# Redesigning a nanobody against a bacterial alpha/beta fold hydrolase

The target, a bacterial alpha/beta fold hydrolase: MSYAHINGIRLHYETEGHGPPLLFVAGLGQPAVAWDPALVQQMATQYQVITYDNRGTGLSDKPDEPYTIALFASDAVGLLDTLNIPRAHVFGVSMGGMIAQELGINAASRVASLTLGCTTPGGRNAVQAPPESLKMLEGRAGMTPEAAARDGWKLSFSDDFIRTHQAELEGHMRRGLTQVTPRFAYERHFQATLTLRVFKQLKEITAPTLVITGKDDILIPAANSEILAREIPGAELTLLDNAGHGFFISARERFVPVFQEFLTRHPL

The starting nanobody: EVQLVESGGGLVQAGGSLRLSCVASGITDEYNAMAWYRQPPGNERDWVATIVVRMTFYADSVKGRFTVSRDNAKNTLYLQMNSLEPEDTATYYCWDYRTDIWGQGTLVTVSS

This is the structural model for those sequences.
């Protein structure tokens, strides 16, 4: 168990593997324990993989105050400072991809490369979720944490994947349920996602960038990744067939080779 | 293109209630987030409440006392404020997420 004091709070982090540093940035309300262990292990064969609990999640402090994407990015910089890491590869999914965009713009010297997973630039230039997806989110109100997690699988995975991978999905769910994000912190995370205002600055990103998502993502439509790839100079775009918001779980076997090949071309 | 006009502010005694309205002109939809903020005298603007579709979010200081709602047919955002306290004295602003446009504000004064 490792902790760092950053921006007046204690952040929990873990490292696995040796080699160039690779920072994993989690999404809205997700503790680091929720990362797929197989993904972390696969990347740790060549990289020092760093995972951490964003403020409000996991074993990190959960101050009851407003959060912003800029504040989350400042936490990530503080973690790199604590670890004496001048530059790292950054992989962020969903809200973690928003944090990664902020890092690439406002902490560019700390970023060796960006991998932006299932994410959006936010604001008026973003493509919103379809109405049907938003109705699924509404229908989860009043559920127990376990029931909400199971119901949430349809937002991230195909029906076929859910049917054929029940045991795997239950394993991921049980790990996440060991560190349930408190409701007040979840609300702070949600409001933070509305603070991202980077669209006009995406052209300023100079780090090598991979934008990747599942084509079937019903939470953050793949069109958002197309926008990011168009606006970020030199960005590479990968759209994974038969994958959605949970592509880094459901399509790991197709994601990891693309991710590793990209990182190999952009050494520290 | 989107304009936001708040109304319903005024002077109210502690323990009282007020209902604020924010009429949006231009194209808006229920899938966009809208919010209320407030700026107490001499202080910076603070978040109060957010609504997207029917999901609502509140700052802890107003939870249980304030209710945000939206009437899509009238393009109007509401804030029902109950059990008002002197600390709720502020100029209240309506905000539209996608356009990042603010209204001009409506003043609420809660007397002891």
């Amino acid at each position: 168990m490792s902790y760092a004091h950053i921006n007046g709070i204690r952040l929990h982090y873990e490292t696995e593997g040796h080699g160039p540093p690779l920072l994993f940035v989690a999404g809205l309300g997700q503790p680091a324990v929720a990362w797929d262990p197989a993904l972390v292990q696969q990347m740790a064969t060549q990289y020092q993989v760093i995972t951490y609990d964003n403020r409000g999640t996991g074993l990190s402090d959960k101050p009851d105050e407003p959060y912003t994407i800029a504040l989350f990015a400042s936490d990530a910089v503080g973690l790199l400072d604590t670890l004496n890491i001048p530059r790292a590869h950054v992989f962020g999914v969903s809200m973690g991809g928003m944090i990664a965009q902020e890092l690439g713009i406002n902490a560019a010297s700390r970023v060796a490369s960006l991998t932006l997973g299932c994410t959006t630039p936010g604001g008026r230039n973003a493509v919103q979720a379809p109405p049907e997806s938003l109705k699924m989110l509404e229908g989860r109100a009043g559920m127990t944490p376990e029931a909400a997690a199971r119901d949430g699988w349809k937002l991230s995975f195909s029906d076929d994947f859910i049917r054929t991978h029940q045991a795997e999905l239950e394993g991921h769910m049980r790990r996440g349920l060991t560190q349930v994000t408190p409701r007040f912190a979840y609300e702070r995370h949600f409001q933070a996602t509305l603070t991202l205002r980077v669209f006009k600055q995406l052209k300023e990103i100079t780090a090598p960038t991979l934008v990747i998502t599942g084509k079937d993502d019903i939470l953050i439509p793949a069109a958002n990744s197309e926008i990011l790839a168009r606006e970020i100079p030199g960005a590479e775009l990968t759209l994974l067939d038969n994958a959605g918001h949970g592509f880094f779980i459901s399509a790991r076997e197709r994601f990891v080779p693309v991710f590793q090949e990209f990182l190999t071309r952009h050494p520290l | 293109e989107v304009q936001l006009v708040e109304s319903g502010g005024g002077l109210v005694q502690a323990g009282g209630s007020l209902r604020l309205s924010c009429v949006a002109s231009g194209i808006t939809d229920e899938y966009n987030a809208m919010a209320w903020y407030r700026q107490p005298p001499g202080n910076e603007r603070d978040w109060v409440a957010t609504i997207v579709v029917r999901m609502t979010f509140y700052a802890d200081s107003v939870k249980g006392r304030f209710t945000v709602s939206r009437d899509n047919a009238k393009n109007t955002l509401y804030l029902q404020m109950n059990s008002l306290e002197p600390e709720d004295t502020a100029t209240y602003y309506c905000w539209d997420y996608r356009t990042d446009i603010w209204g001009q504000g409506t003043l609420v004064t809660v007397s002891s």

Numbering is sequential along each chain and follows no antibody scheme, so any residue numbered above 112 belongs to the target.

The site spans two helical stretches, P131 to E138 and E187 to L194, and loops bearing G123, R124, Q128 and R197. The binder's CDR1 and CDR2 lie mainly against the helices, while CDR3 reaches the loops. All structures and binding effects here are computed from a model's assessment of the interface, and none is measured.

## Round 1

Binder T28 has no steady target contact, V53 rests on L134 and E138, and R98 lies against R124 and Q128, hydrogen bonding to the backbones of R124 and A126. How does a variant with T28I, V53L and R98N compare with the start?

It is predicted to underperform, so the start remains the working design. I28 makes no lasting contact, and L53 keeps valine's partners. N98 bonds to R124 and Q128 but gives up the packing and the A126 bond. No single change can be blamed.

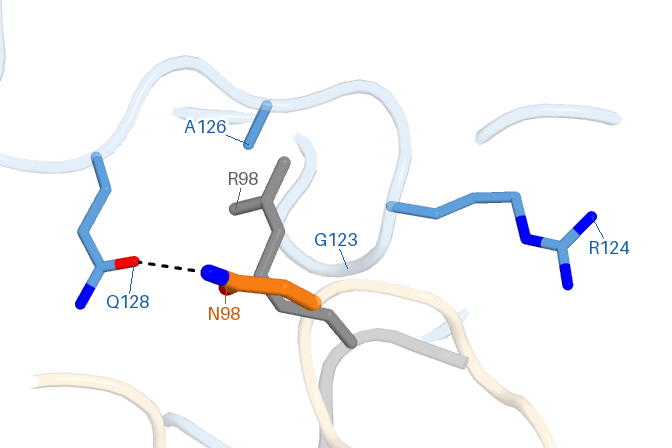
R98N beside target G123, R124, A126 and Q128, with the old side chain gray, the new one orange and target residues blue. Each close-up shows one of several predicted models, with close polar atoms joined by dashes; the text counts only contacts that most of the models share.

## Round 2

In CDR3, D100 lies against target R197 and forms a salt bridge with it. Is there any binding benefit from D100S?

None: it is a large predicted liability and is dropped. The complex can no longer be modelled with confidence. Serine is shorter and uncharged, which suggests that the charge pairing helps anchor CDR3.

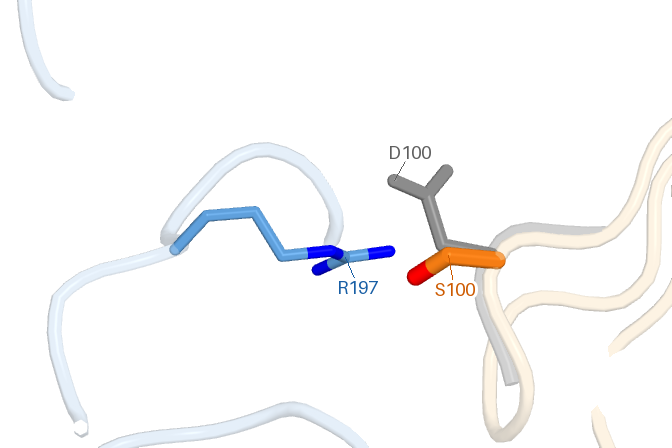
D100S laid onto the earlier design's pose, beside target R197.

## Round 3

Binder Y31 touches P131 and L134, and its backbone bonds to Q128. R54 meets E138 through packing and a backbone bond, while T56 grazes R183 and E187. What is the expected effect of Y31N, R54H and T56L?

They are expected to diminish binding and are not kept. H54 adds a bond to E138, but N31 loses the Q128 bond and L56 has no steady partner. Framework Y37 and W47 also stop bonding to Q191. These losses may contribute, though the changes are not separated.

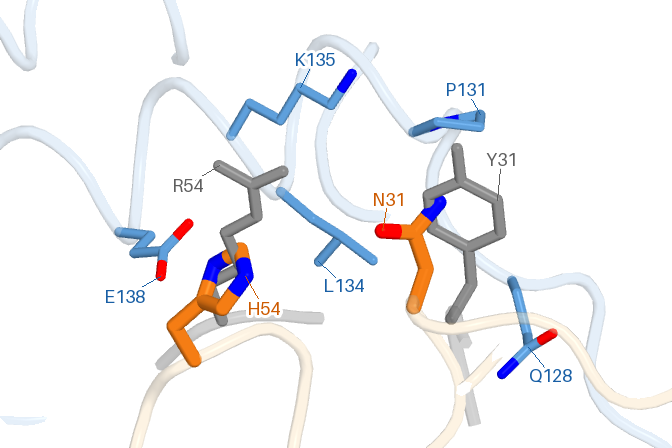
Y31N and R54H with target Q128, P131, L134, K135 and E138.

## Round 4

A33 in CDR1 touches L194, V52 in CDR2 touches F190, and T99 in CDR3 has no stable contact. Do A33V, V52F and T99L strengthen the binder's hold?

Yes, predicted binding strengthens, and this becomes the working design. V33 stays on L194, F52 spans L134, L137 and F190, and the L99 backbone bonds to R124. Binder D29 gains a bond to Q128. Fuller coverage of the hydrophobic patch plausibly outweighs hydrogen bonds lost to Q191 and E138.

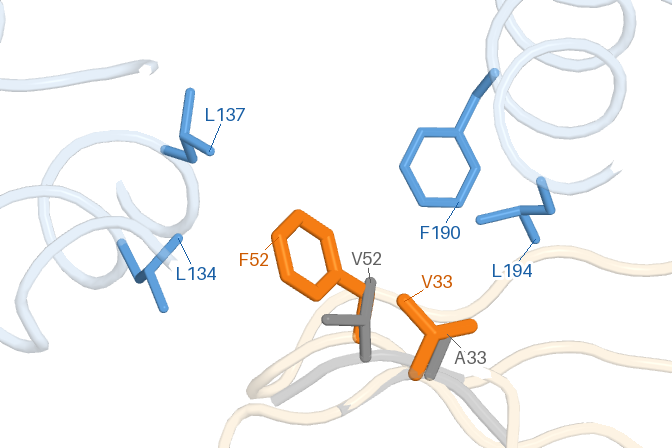
V52F and A33V with target L134, L137, F190 and L194.

## Round 5

Binder L99 bonds through its backbone to target R124. What is the predicted consequence of reverting it with L99T?

Decline, so leucine stays. T99 makes the same backbone bond, while binder M55 gains contact with E138 and D29 loses its bond to Q128. Leucine therefore seems to contribute to the previous gain, perhaps by influencing the loop's shape.

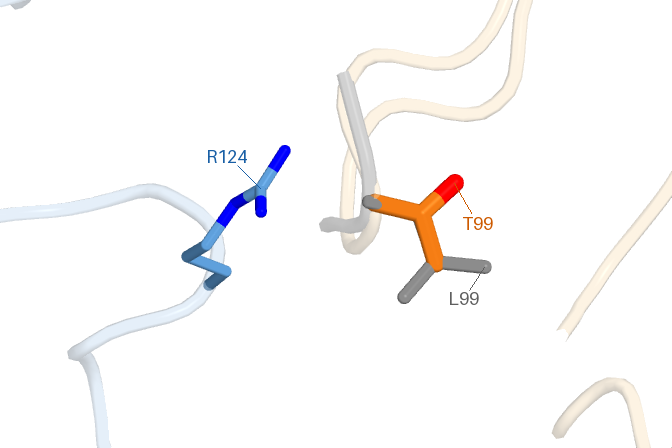
L99T beside target R124.

## Round 6

Binder D29 bonds to Q128, F52 covers L134, L137 and F190, and M55 currently has no steady partner. Should the combination of D29K, F52K and M55L be avoided?

Yes, predicted binding drops sharply, and the working design stands. L55 reaches E138, but K29 loses Q128 and K52 retains only F190. Putting a charge in place of a ring on a hydrophobic patch is a likely cost, though it is not tested alone.

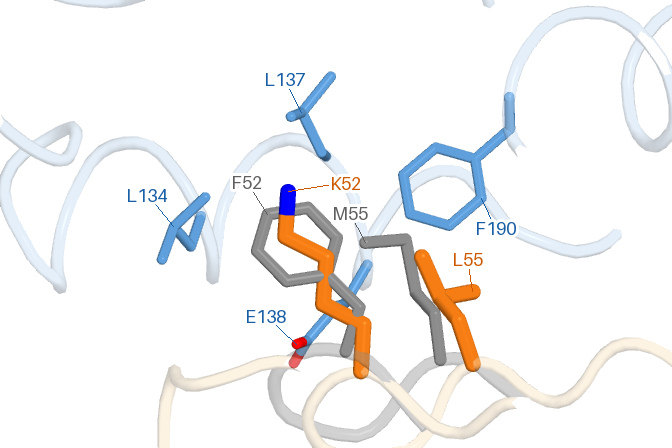
F52K and M55L with target L134, L137, E138 and F190.

## Round 7

Binder F57 rests on E187 and F190, the L99 backbone bonds to R124, and D100 pairs with R197. How does a variant with F57Y, L99F and D100N compare with the working design?

It is predicted to underperform badly and is set aside. There is no reliable pose from which to read contacts. Asparagine keeps aspartate's size without its charge, so a lost salt bridge would fit round 2, although the other changes may also hurt.

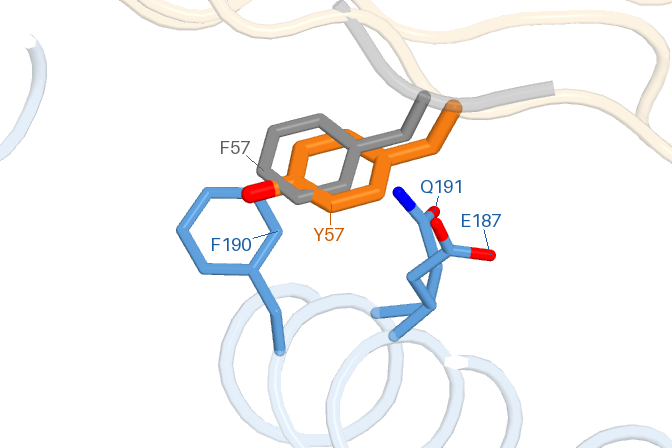
F57Y with target E187, F190 and Q191.

## Round 8

In CDR3, R98 hydrogen bonds to the backbones of R124 and A126. Is there any benefit from R98N alone?

Yes, there is a predicted benefit, and N98 joins the working design. It only brushes G123, R124 and Q128, so its own contacts do not explain the gain. Binder V33 now reaches F190 and D100 meets R124, suggesting that the interface settles differently without the long arginine. The loss in round 1 may thus reflect the accompanying changes or the different background.

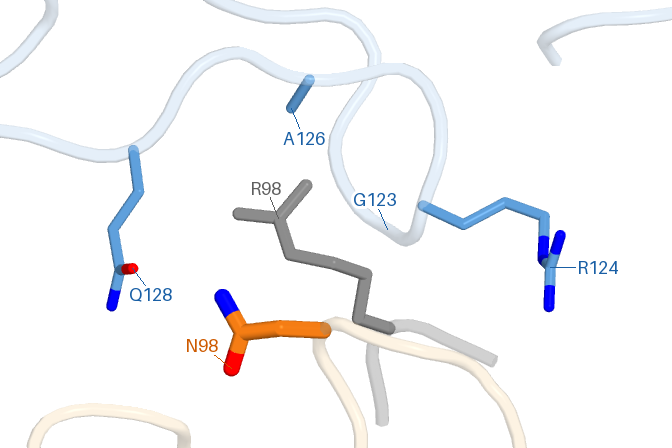
R98N with target G123, R124, A126 and Q128.

## Round 9

Binder D29 now only grazes Q128, V53 touches E138, and F57 lies on E187 and F190. What effect is expected from D29S, V53L and F57I?

They are expected to enhance binding greatly, and all are carried forward. S29 has no steady contact, L53 extends to L137 as well as E138, and I57 keeps both partners. Binder M55 gains F190, although F52 leaves L134 and L99 loses its R124 bond. A better hydrophobic fit of CDR2 is plausible, but the credit belongs to the set.

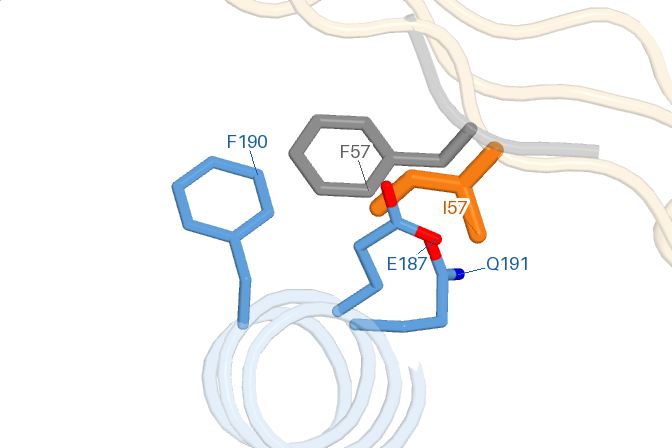
F57I with target E187, F190 and Q191.

## Round 10

Binder L99 now makes only glancing contact with R124. Does L99V tighten the hold on the target?

No, predicted binding stays roughly where it was, and L99 is retained. V99 restores the backbone bond to R124 without evident gain. Together with round 5, this suggests that an aliphatic side chain matters more here than that bond.

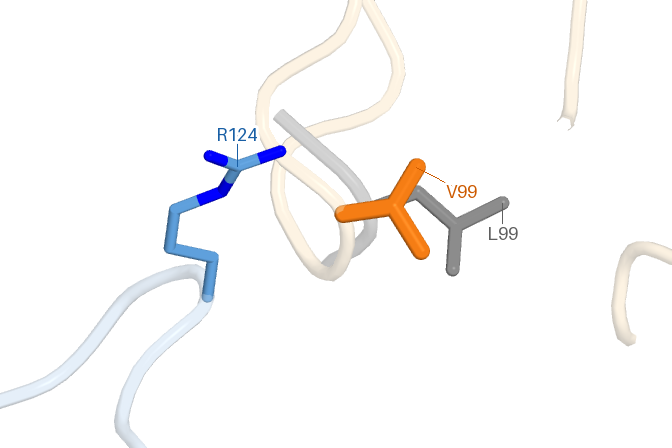
L99V beside target R124.

## Round 11

Binder F52 touches F190, and L99 skims R124. Y97 in CDR3 lies against G123 and L194 and bonds to the G123 backbone. What word describes the predicted result of F52Y, Y97L and L99P?

Decline, and a steep one, so none is kept. Y52 and P99 keep similar contacts, but L97 loses G123 and scarcely reaches L194. New salt bridges from binder R54 to E138 and D100 to R124 do not compensate. Losing tyrosine's reach and hydroxyl at 97 is a likely cause, and proline may also strain the loop.

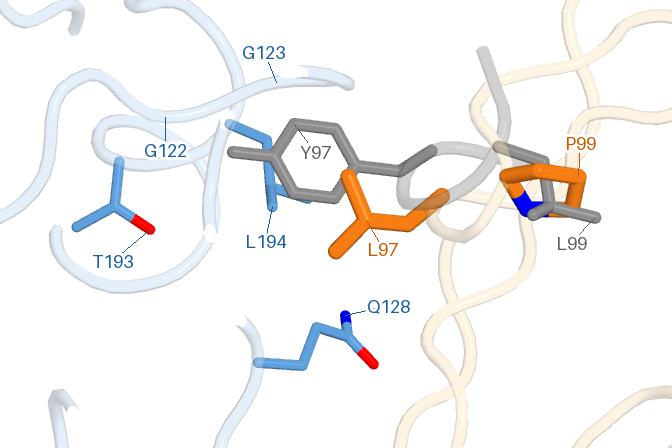
Y97L and L99P with target G122, G123, Q128, T193 and L194.

## Round 12

T50 in CDR2 hydrogen bonds to target Q191. Should T50R be avoided?

Yes, modelled binding falls steeply, and threonine stays. The variant finds no dependable placement on the target. Arginine is probably too long for a spot where a small polar side chain already meets the helix.

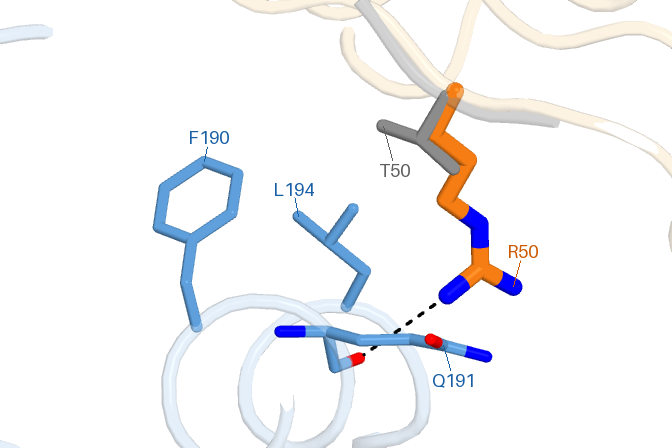
T50R with target F190, Q191 and L194.

## Round 13

Binder L53 touches L137 and E138, Y97 holds G123 and L194, and D100 lies against R124 while pairing with R197. How does a variant with L53I, Y97N and D100Q fare?

It is predicted to fall far short of the working design and is discarded. I53 trades L137 for L134, and N97 hardly reaches L194. Q100 meets G123 and R124 but lacks the salt bridge. Weakening both CDR3 anchors probably accounts for much of the loss.

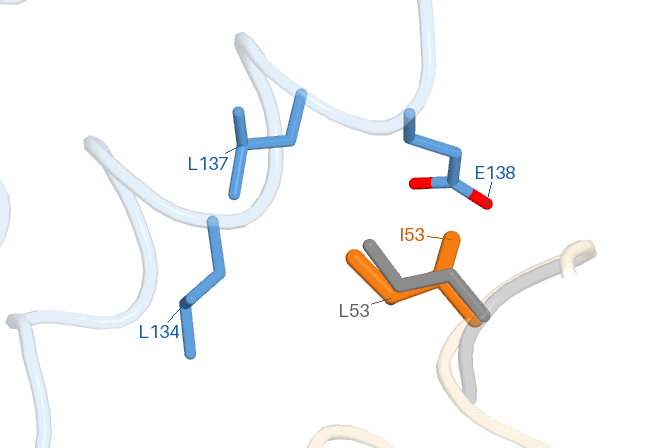
L53I with target L134, L137 and E138.

## Round 14

Binder F52 sits on F190, Y97 engages G123 and L194, and D100 contacts R124 and R197. Do F52W, Y97N and D100G bring any benefit?

None: they are a large predicted liability and are left behind. W52 adds contact with L137, but N97 only skims G123, R124 and L194, and G100 just brushes R124. Any value in the larger ring is probably masked by the CDR3 losses.

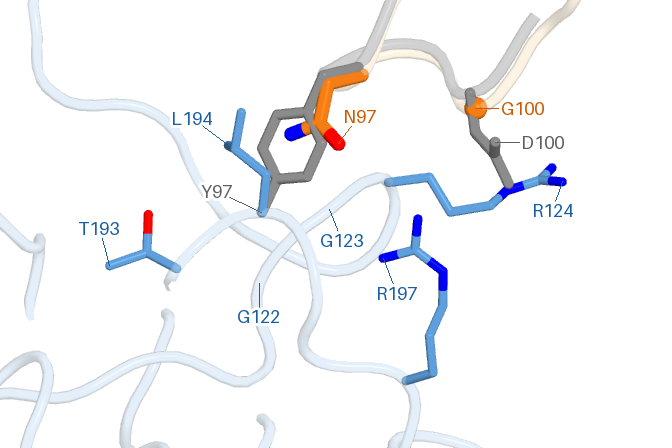
Y97N and D100G with target G123, R124, L194 and R197.

## Round 15

Binder L53 rests on L137 and E138, I57 rests on E187 and F190, and L99 grazes R124. What is the expected effect of L53P, I57G and L99F?

They are expected to diminish binding greatly, leaving the working design unchanged. No trustworthy pose emerges, so the cause is uncertain. Proline restricts the backbone and glycine removes a packing side chain, either of which could disrupt CDR2.

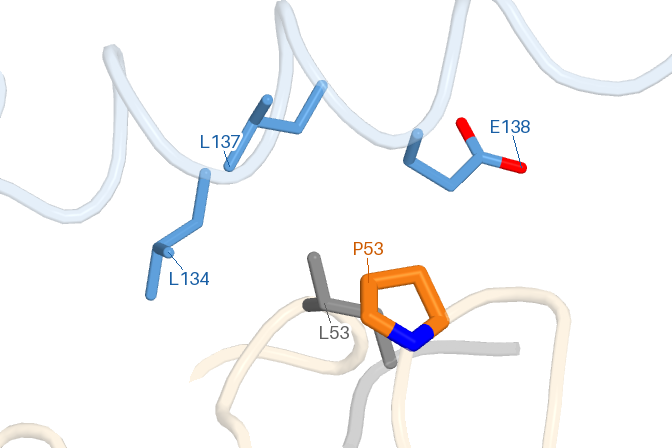
L53P with target L134, L137 and E138.

## What this target wants

The best design comes from round 9 and carries D29S, A33V, V52F, V53L, F57I, R98N and T99L. It is predicted to bind far better than the start, with a confidently modelled interface.

Its sequence: EVQLVESGGGLVQAGGSLRLSCVASGITSEYNVMAWYRQPPGNERDWVATIFLRMTIYADSVKGRFTVSRDNAKNTLYLQMNSLEPEDTATYYCWDYNLDIWGQGTLVTVSS

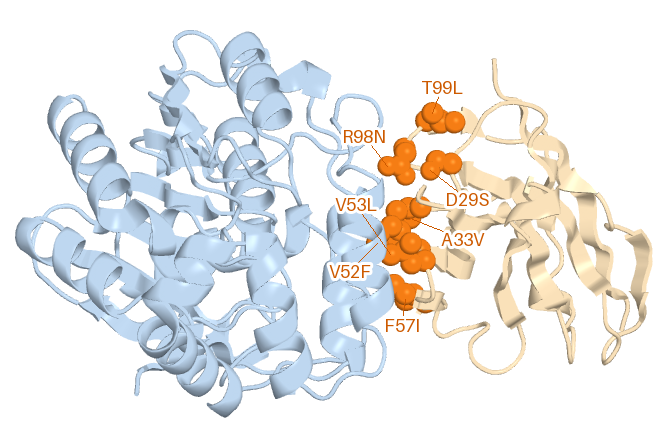
The final complex, with the target pale blue, the binder pale orange and side chains that differ from the start as orange spheres.

The predictions favor hydrophobic coverage of the target's helices. Binder V33, F52, M55 and I57 gather around F190, L53 reaches L137 and E138, and Y31 covers P131, L134 and K135. Most of these residues arrive or change in groups, so their individual shares are uncertain.

They also favor specific polar anchors on the binder: a small T50 bonding to Q191, an acidic D100 paired with R197, and Y97 spanning G123 and L194. Single changes support T50 and D100, while the case for Y97 rests on combinations. Nearby, asparagine is preferred to arginine at 98 when tested alone, and leucine or valine suits 99.

The predictions argue against arginine at binder position 50 and against removing the charge at 100. With less certainty, they also disfavor lysine at 52, smaller non-aromatic residues at 97, and proline at 53 combined with glycine at 57.